# Mutations in a minibinder against a phasin family protein

Target, a phasin family protein from Hyphomicrobiales: MTATVPTFEDFQKLSKQQLDAVNAAATTVAKGLQEIATESSEYSKKSFAASSAVVEKLIGAKSVETAIQIQTEYAKSAYEGFVAQANKINEIFAKVATDAFKPVESAFSKTPVAQ

Starting binder, 92 residues: SRRIRRLLRENRRIRRKFRKAQREFLRQMRRNFRAITEALRASGDGGDEIERVADLVEAVEEAFSDTPPFPDDPDDPEAFDEVDELDEEDVD

Modelled complex:
Amino acid sequence: MTATVPTFEDFQKLSKQQLDAVNAAATTVAKGLQEIATESSEYSKKSFAASSAVVEKLIGAKSVETAIQIQTEYAKSAYEGFVAQANKINEIFAKVATDAFKPVESAFSKTPVAQ
Amino acid sequence: SRRIRRLLRENRRIRRKFRKAQREFLRQMRRNFRAITEALRASGDGGDEIERVADLVEAVEEAFSDTPPFPDDPDDPEAFDEVDELDEEDVD
């Protein structure tokens, strides 16, 4: 029966597991930040296009009632678009906070010594 | 005129909901940003990533707080010039 003592190879494996967990967290954060940047850019483009289309409709409006109806429909559509996009951004933030650091916690919390 | 007043009331209601939703979103985003920043600090040296997150949050706030302005601002007292009163029927 041989005494179970951590070898240099055992120590290297543990260090690699911790490094891999840190790298996974960094990758998750970077991916989430890129997703938020992409979503924010796309929302800005959509918002600008929608606003420009409303201006074109208003130029063609032939009555005050029609102009107000166009603005009201735009307000409704803009609200729905904002809520949808805000929910996407919040989901990305929440996922980054949850997923980025769960693997790191596991790697450091579960560091059993070889028997 | 009565239809116009209905449309104006609906427009104001929707714009108020929109501003409320913006405030709630920004509040939630600041909470999420704080959580990510604290996690980065706890995991060690994340200074560059913390700065990147701060810059991104500022850009997101700008994009979502200042959506292209409505053609008429409903918070402007002179927006949608007041029409003749149908509210006279609301006399107590």

The site is helical and largely nonpolar. Binder helix 1 runs along the target from E65 past Y79, F82 and F93 to F101. Helix 2 lies against target L33 through Y43, and the following loop and helix 3 reach target Y74 and I68. All structures here are computed, so every effect on binding is a prediction rather than a measurement.

Each trial is compared with the reference, the best design so far, which is initially the starting binder. Mutations always refer to the binder.

## 1. I36R

When I36R is put into the binder, predicted affinity falls. In helix 1, isoleucine rests against target F93, V96 and A97, whereas arginine retains only A97. A charged side chain probably suits this nonpolar patch poorly.

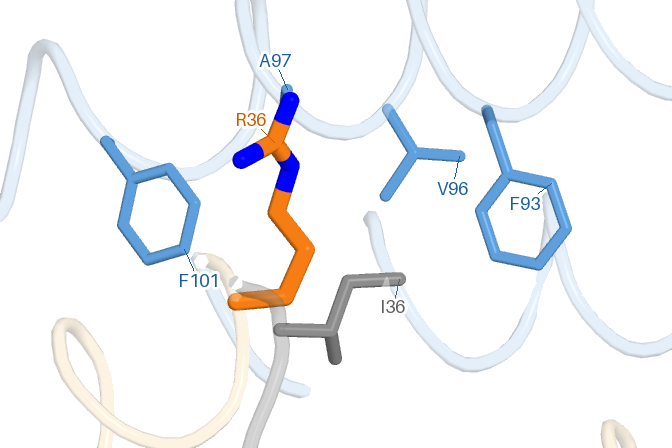
I36R near target F93, V96, A97 and F101, with the old side chain gray, the new one orange and target residues blue. In every panel, a dashed line is a polar contact in that particular model; some don't hold up in repeat predictions, and the text doesn't count them.

## 2. F80E

If F80E is introduced, modelled binding stays about the same. The helix 3 phenylalanine touches target I68 and Q71, while glutamate finds no lasting partner. The ring appears dispensable, though new contacts elsewhere, such as binder M29 with target I89, may offset its loss.

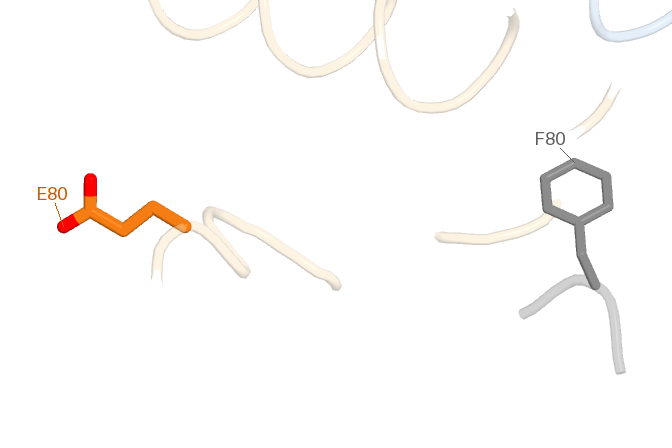
F80E, with the old binder overlaid on the new pose and no target residue near enough to draw.

## 3. F25M

With F25M, the binder is expected to bind less tightly. Methionine keeps this helix 1 position against target F82, A86 and I89 but misses N90, and binder I36 loses target V96 and A97. A flexible chain may fill the space beside target F82 less well than a flat ring.

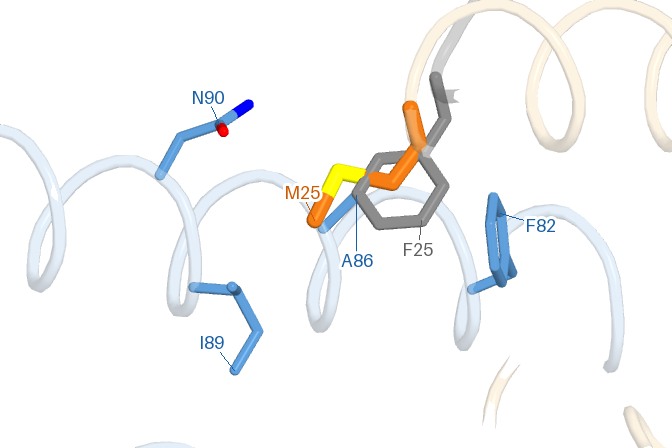
F25M with target F82, A86, I89 and N90.

## 4. E49W+A63L

With E49W+A63L, the binder's predicted grip is about the same. Both original helix 2 residues only graze the target. Tryptophan now covers target A26, V29 and A30, and leucine meets target S40 and S44, yet the added contact brings no net benefit.

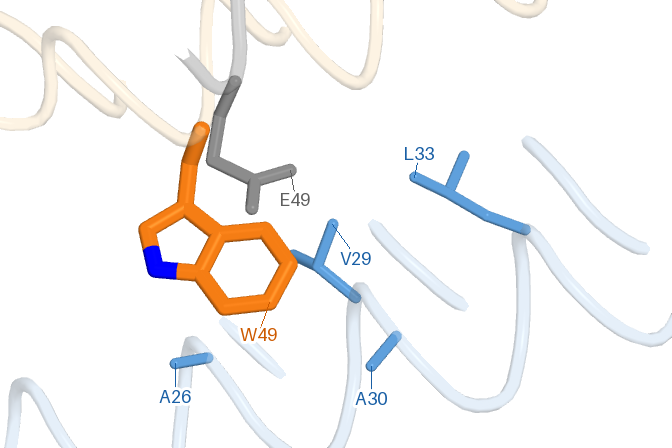
E49W with target A26, V29, A30 and L33.

## 5. F25E

Adding F25E should make binding weaker. Glutamate still reaches target F82 and A86 but loses I89 and N90, and the binder repositions. Burying a carboxylate here is probably costly. Together with trial 3, this suggests a preference for a large nonpolar ring.

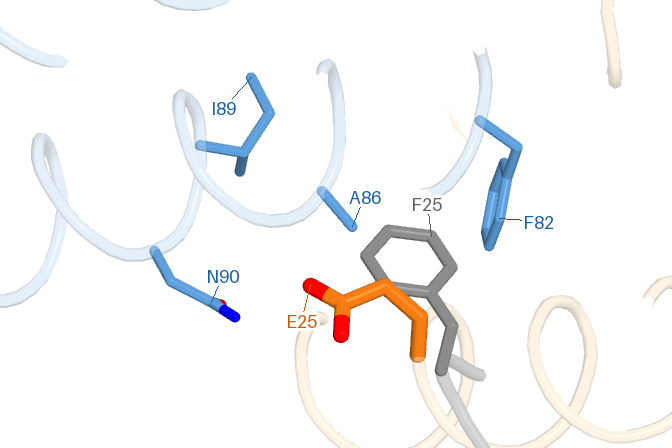
F25E with target F82, A86, I89 and N90.

## 6. L7M

When L7M is put into the binder, predicted affinity rises. Near the start of helix 1, leucine touches only target Q69, while methionine also reaches E65 and I68. Its longer, unbranched chain plausibly fits better along the target helix. Binder F25 loses target N90 here too, so that contact seems inessential. L7M joins the reference.

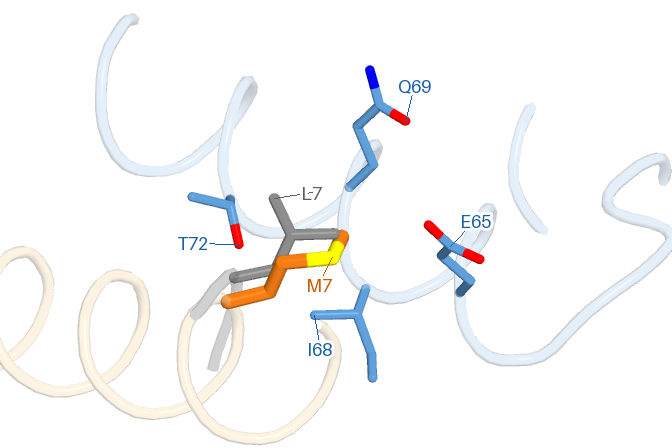
L7M with target E65, I68, Q69 and T72.

## 7. N11A+F33L

If N11A+F33L is introduced, modelled binding weakens. Both positions lie in helix 1. Asparagine hydrogen-bonds to target T72, which alanine merely brushes. Leucine keeps the phenylalanine's contact with target F93, while binder L56 loses target I36 and A37. The missing hydrogen bond is a plausible cause, but neither mutation is tested alone.

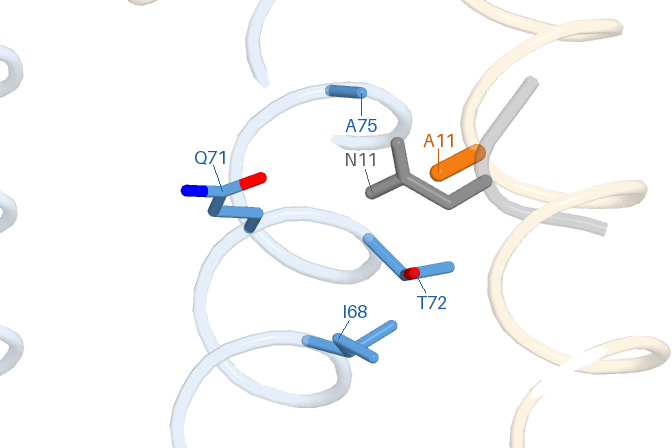
N11A with target I68, Q71, T72 and A75.

## 8. A21L+F64M

With A21L+F64M, the binder is expected to bind more tightly. In helix 1, leucine extends the alanine's contact with target F82 to Y79, placing a nonpolar chain against both rings. In helix 2, phenylalanine lies against target S40, Y43, F82 and Q85, whereas methionine only skims I36 and S40.

The binder settles differently, bringing its F33 against target I36, and its own I36 against target V29 and A97. The gain could stem from either mutation or their joint effect on the fit. Both are carried forward with L7M.

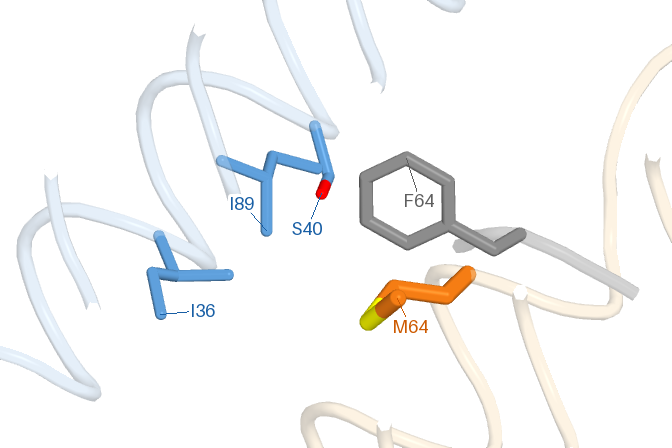
F64M with target I36, S40 and I89, the old binder overlaid on the new pose.

## 9. M64Y

With M64Y, the predicted grip worsens. Unlike the loosely engaged methionine, tyrosine contacts target Y43 and F82 and hydrogen-bonds to S40 and Q85. However, binder F33, I36 and L40 lose target I36, A97 and A25, respectively. A ring here may gain local contacts at the expense of the wider fit.

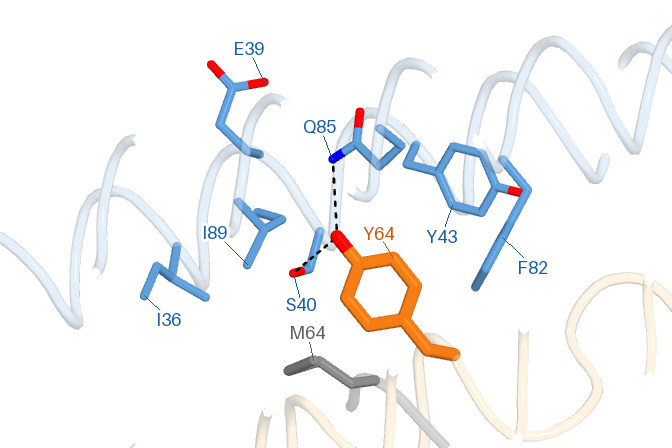
M64Y with target I36, E39, S40, Y43, F82, Q85 and I89.

## 10. V53A+F70L

Adding V53A+F70L should make binding weaker. The helix 2 valine covers target A26, V29 and A30, whereas alanine meets only L33 as the binder moves. In the loop, leucine fails to hold the phenylalanine's contacts with target Y74 and A75. Either loss of nonpolar packing could be responsible.

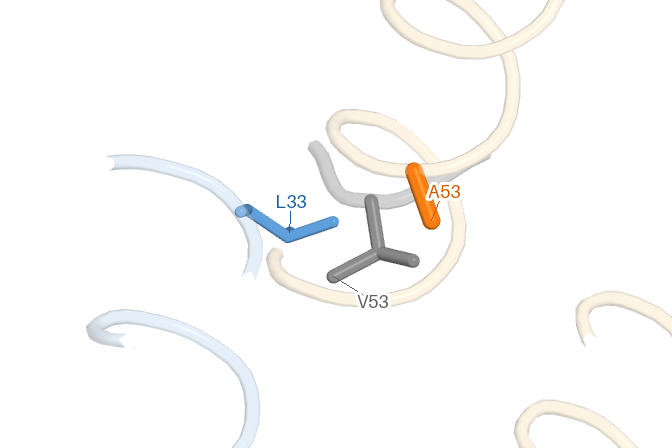
V53A with target L33, the old binder overlaid on the new pose.

## 11. R52L

When R52L is put into the binder, predicted affinity falls. The helix 2 arginine only grazes target Q34, and leucine has no persistent partner. Binder I36 loses target A97, but these small changes do not clearly explain the result.

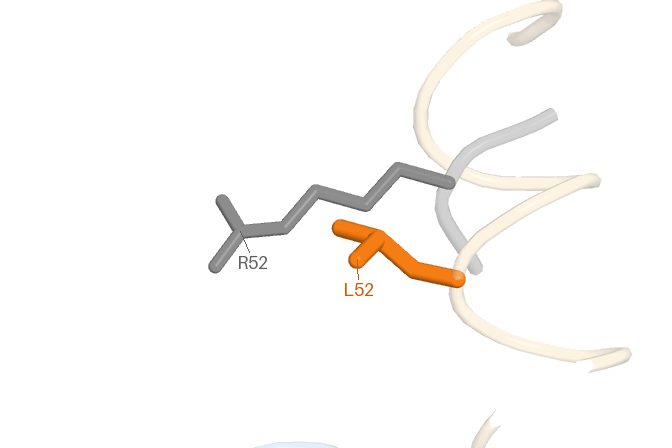
R52L, with the old binder overlaid on the new pose and no target residue within drawing range.

## 12. F18Y+P71M

If F18Y+P71M is introduced, modelled binding weakens. In helix 1, tyrosine keeps target Y79 and F82 and adds A78. In the loop, methionine retains the proline's partner, target Y74, and trades S51 for A75 and A78. Binder N11 loses its hydrogen bond to the target Q71 backbone. A buried hydroxyl or a loop loosened by removing proline might be costly, but this trial cannot separate them.

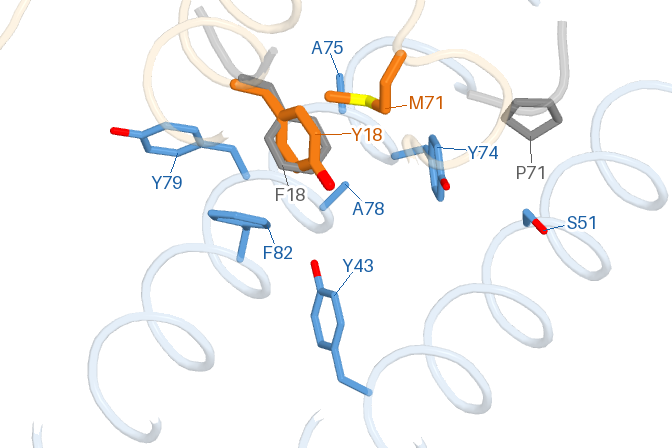
F18Y+P71M with target Y43, S51, Y74, A75, A78, Y79 and F82.

## 13. I14L+F33S

With I14L+F33S, the binder is expected to bind far less tightly. In helix 1, leucine preserves the isoleucine's contacts with target A75 and K76. Serine gives up the phenylalanine's hold on target L33, I36 and F93, and nearby binder M29, I36 and L40 also lose contacts. Emptying this nonpolar space is the likelier cause, although F33S is not tested alone.

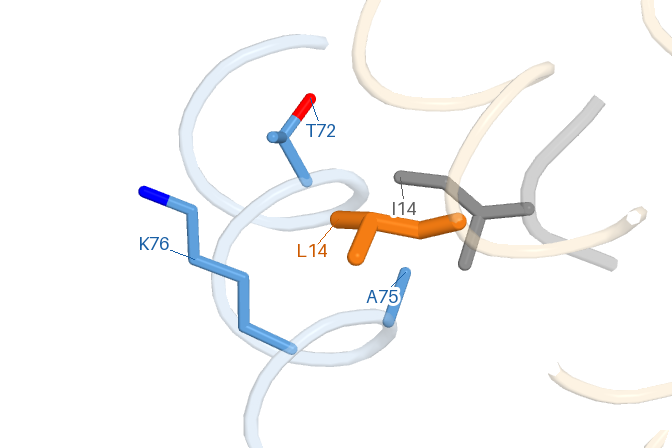
I14L with target T72, A75 and K76.

## 14. V60Y

With V60Y, the predicted grip is much worse. The helix 2 valine nestles against target L33, I36 and A37. Tyrosine keeps I36 and hydrogen-bonds to target S40, but loses L33 and A37, while binder L40 and V53 lose target A25 and A26. The ring is probably too bulky for this close approach between helices.

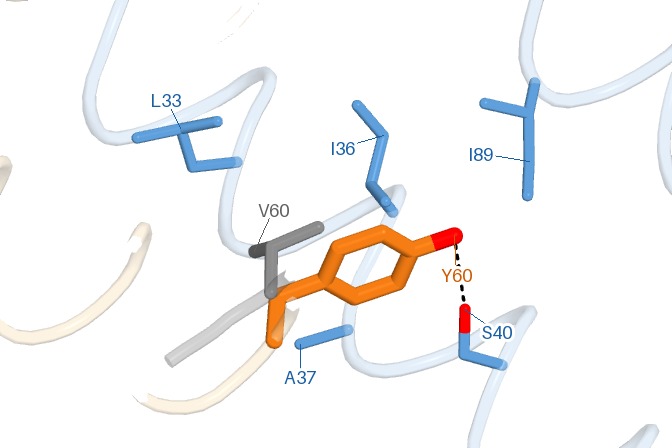
V60Y with target L33, I36, A37, S40 and I89.

## 15. F70I

Adding F70I should leave binding essentially unchanged. Isoleucine preserves the loop's contacts with target Y74 and A75, so a ring seems unnecessary. Leucine loses them in trial 10, but there it is accompanied by V53A and a change of pose.

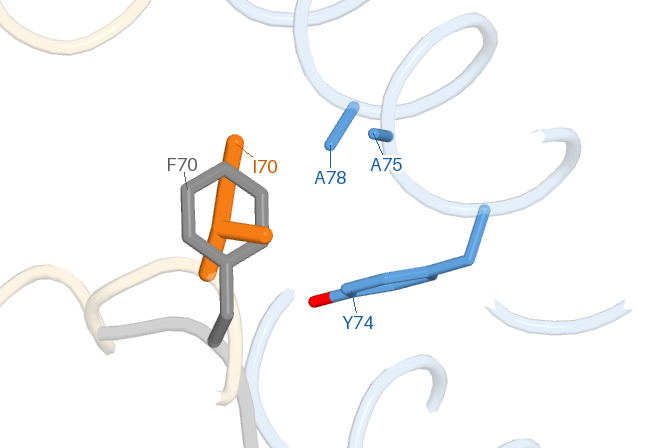
F70I with target Y74, A75 and A78.

## 16. L8F

When L8F is put into the binder, predicted affinity holds. Phenylalanine keeps the leucine's contact with target I68 and adds V64. This spot near the start of helix 1 appears to have room for a ring without rewarding it.

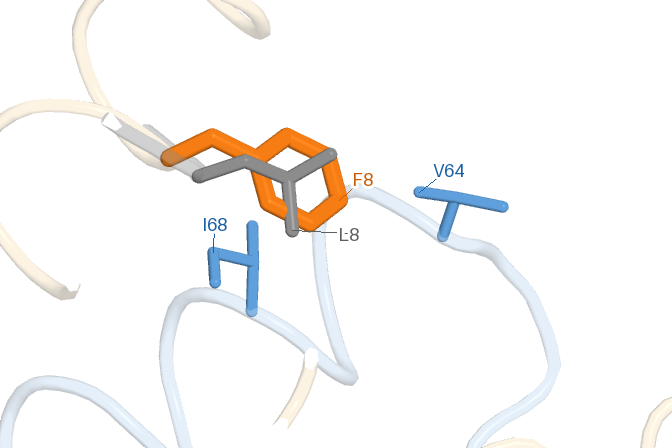
L8F with target V64 and I68.

## 17. A39N

If A39N is introduced, modelled binding stays about the same. Alanine and asparagine both touch target F101 late in helix 1. The position probably lies close enough to solvent to tolerate an amide.

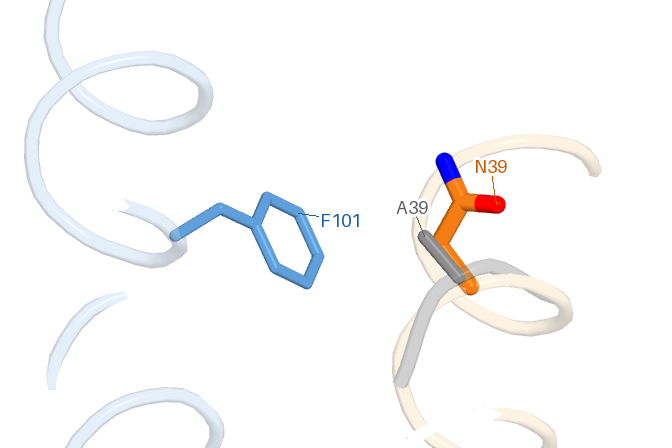
A39N with target F101.

## What the target wants from a binder

The best design carries L7M+A21L+F64M. Its predicted binding is far better than that of the starting binder, and its interface is modelled with confidence.

Final binder: SRRIRRMLRENRRIRRKFRKLQREFLRQMRRNFRAITEALRASGDGGDEIERVADLVEAVEEAMSDTPPFPDDPDDPEAFDEVDELDEEDVD

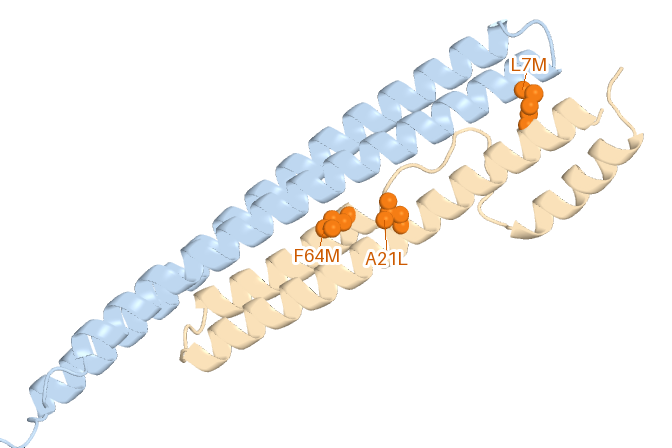
The final complex, with the target pale blue, the binder pale orange and the side chains that differ from the start as orange spheres.

The predictions favor a long nonpolar face on binder helix 1: methionine at 7 against target E65, I68 and Q69, phenylalanine at 25 against target F82, A86 and I89, and isoleucine at 36 against target V29, F93, A97 and F101. Paired mutations give less direct support to L21 against target Y79 and F82, F33 against target L33, I36 and F93, and N11 hydrogen-bonded to target T72.

On helix 2, the predictions favor compact valine at 60 against target L33, I36 and A37, methionine over tyrosine at 64, and arginine over leucine at 52, the last for unclear reasons. Valine at 53 may help too. Binder positions 8, 39, 70 and 80 tolerate the single mutations tried.

The changes to avoid are charge at binder 25 or 36, a bulky ring at 60 and, probably, a small polar residue at 33. Extra contacts or hydrogen bonds do not by themselves improve predicted binding, particularly when packing is lost elsewhere.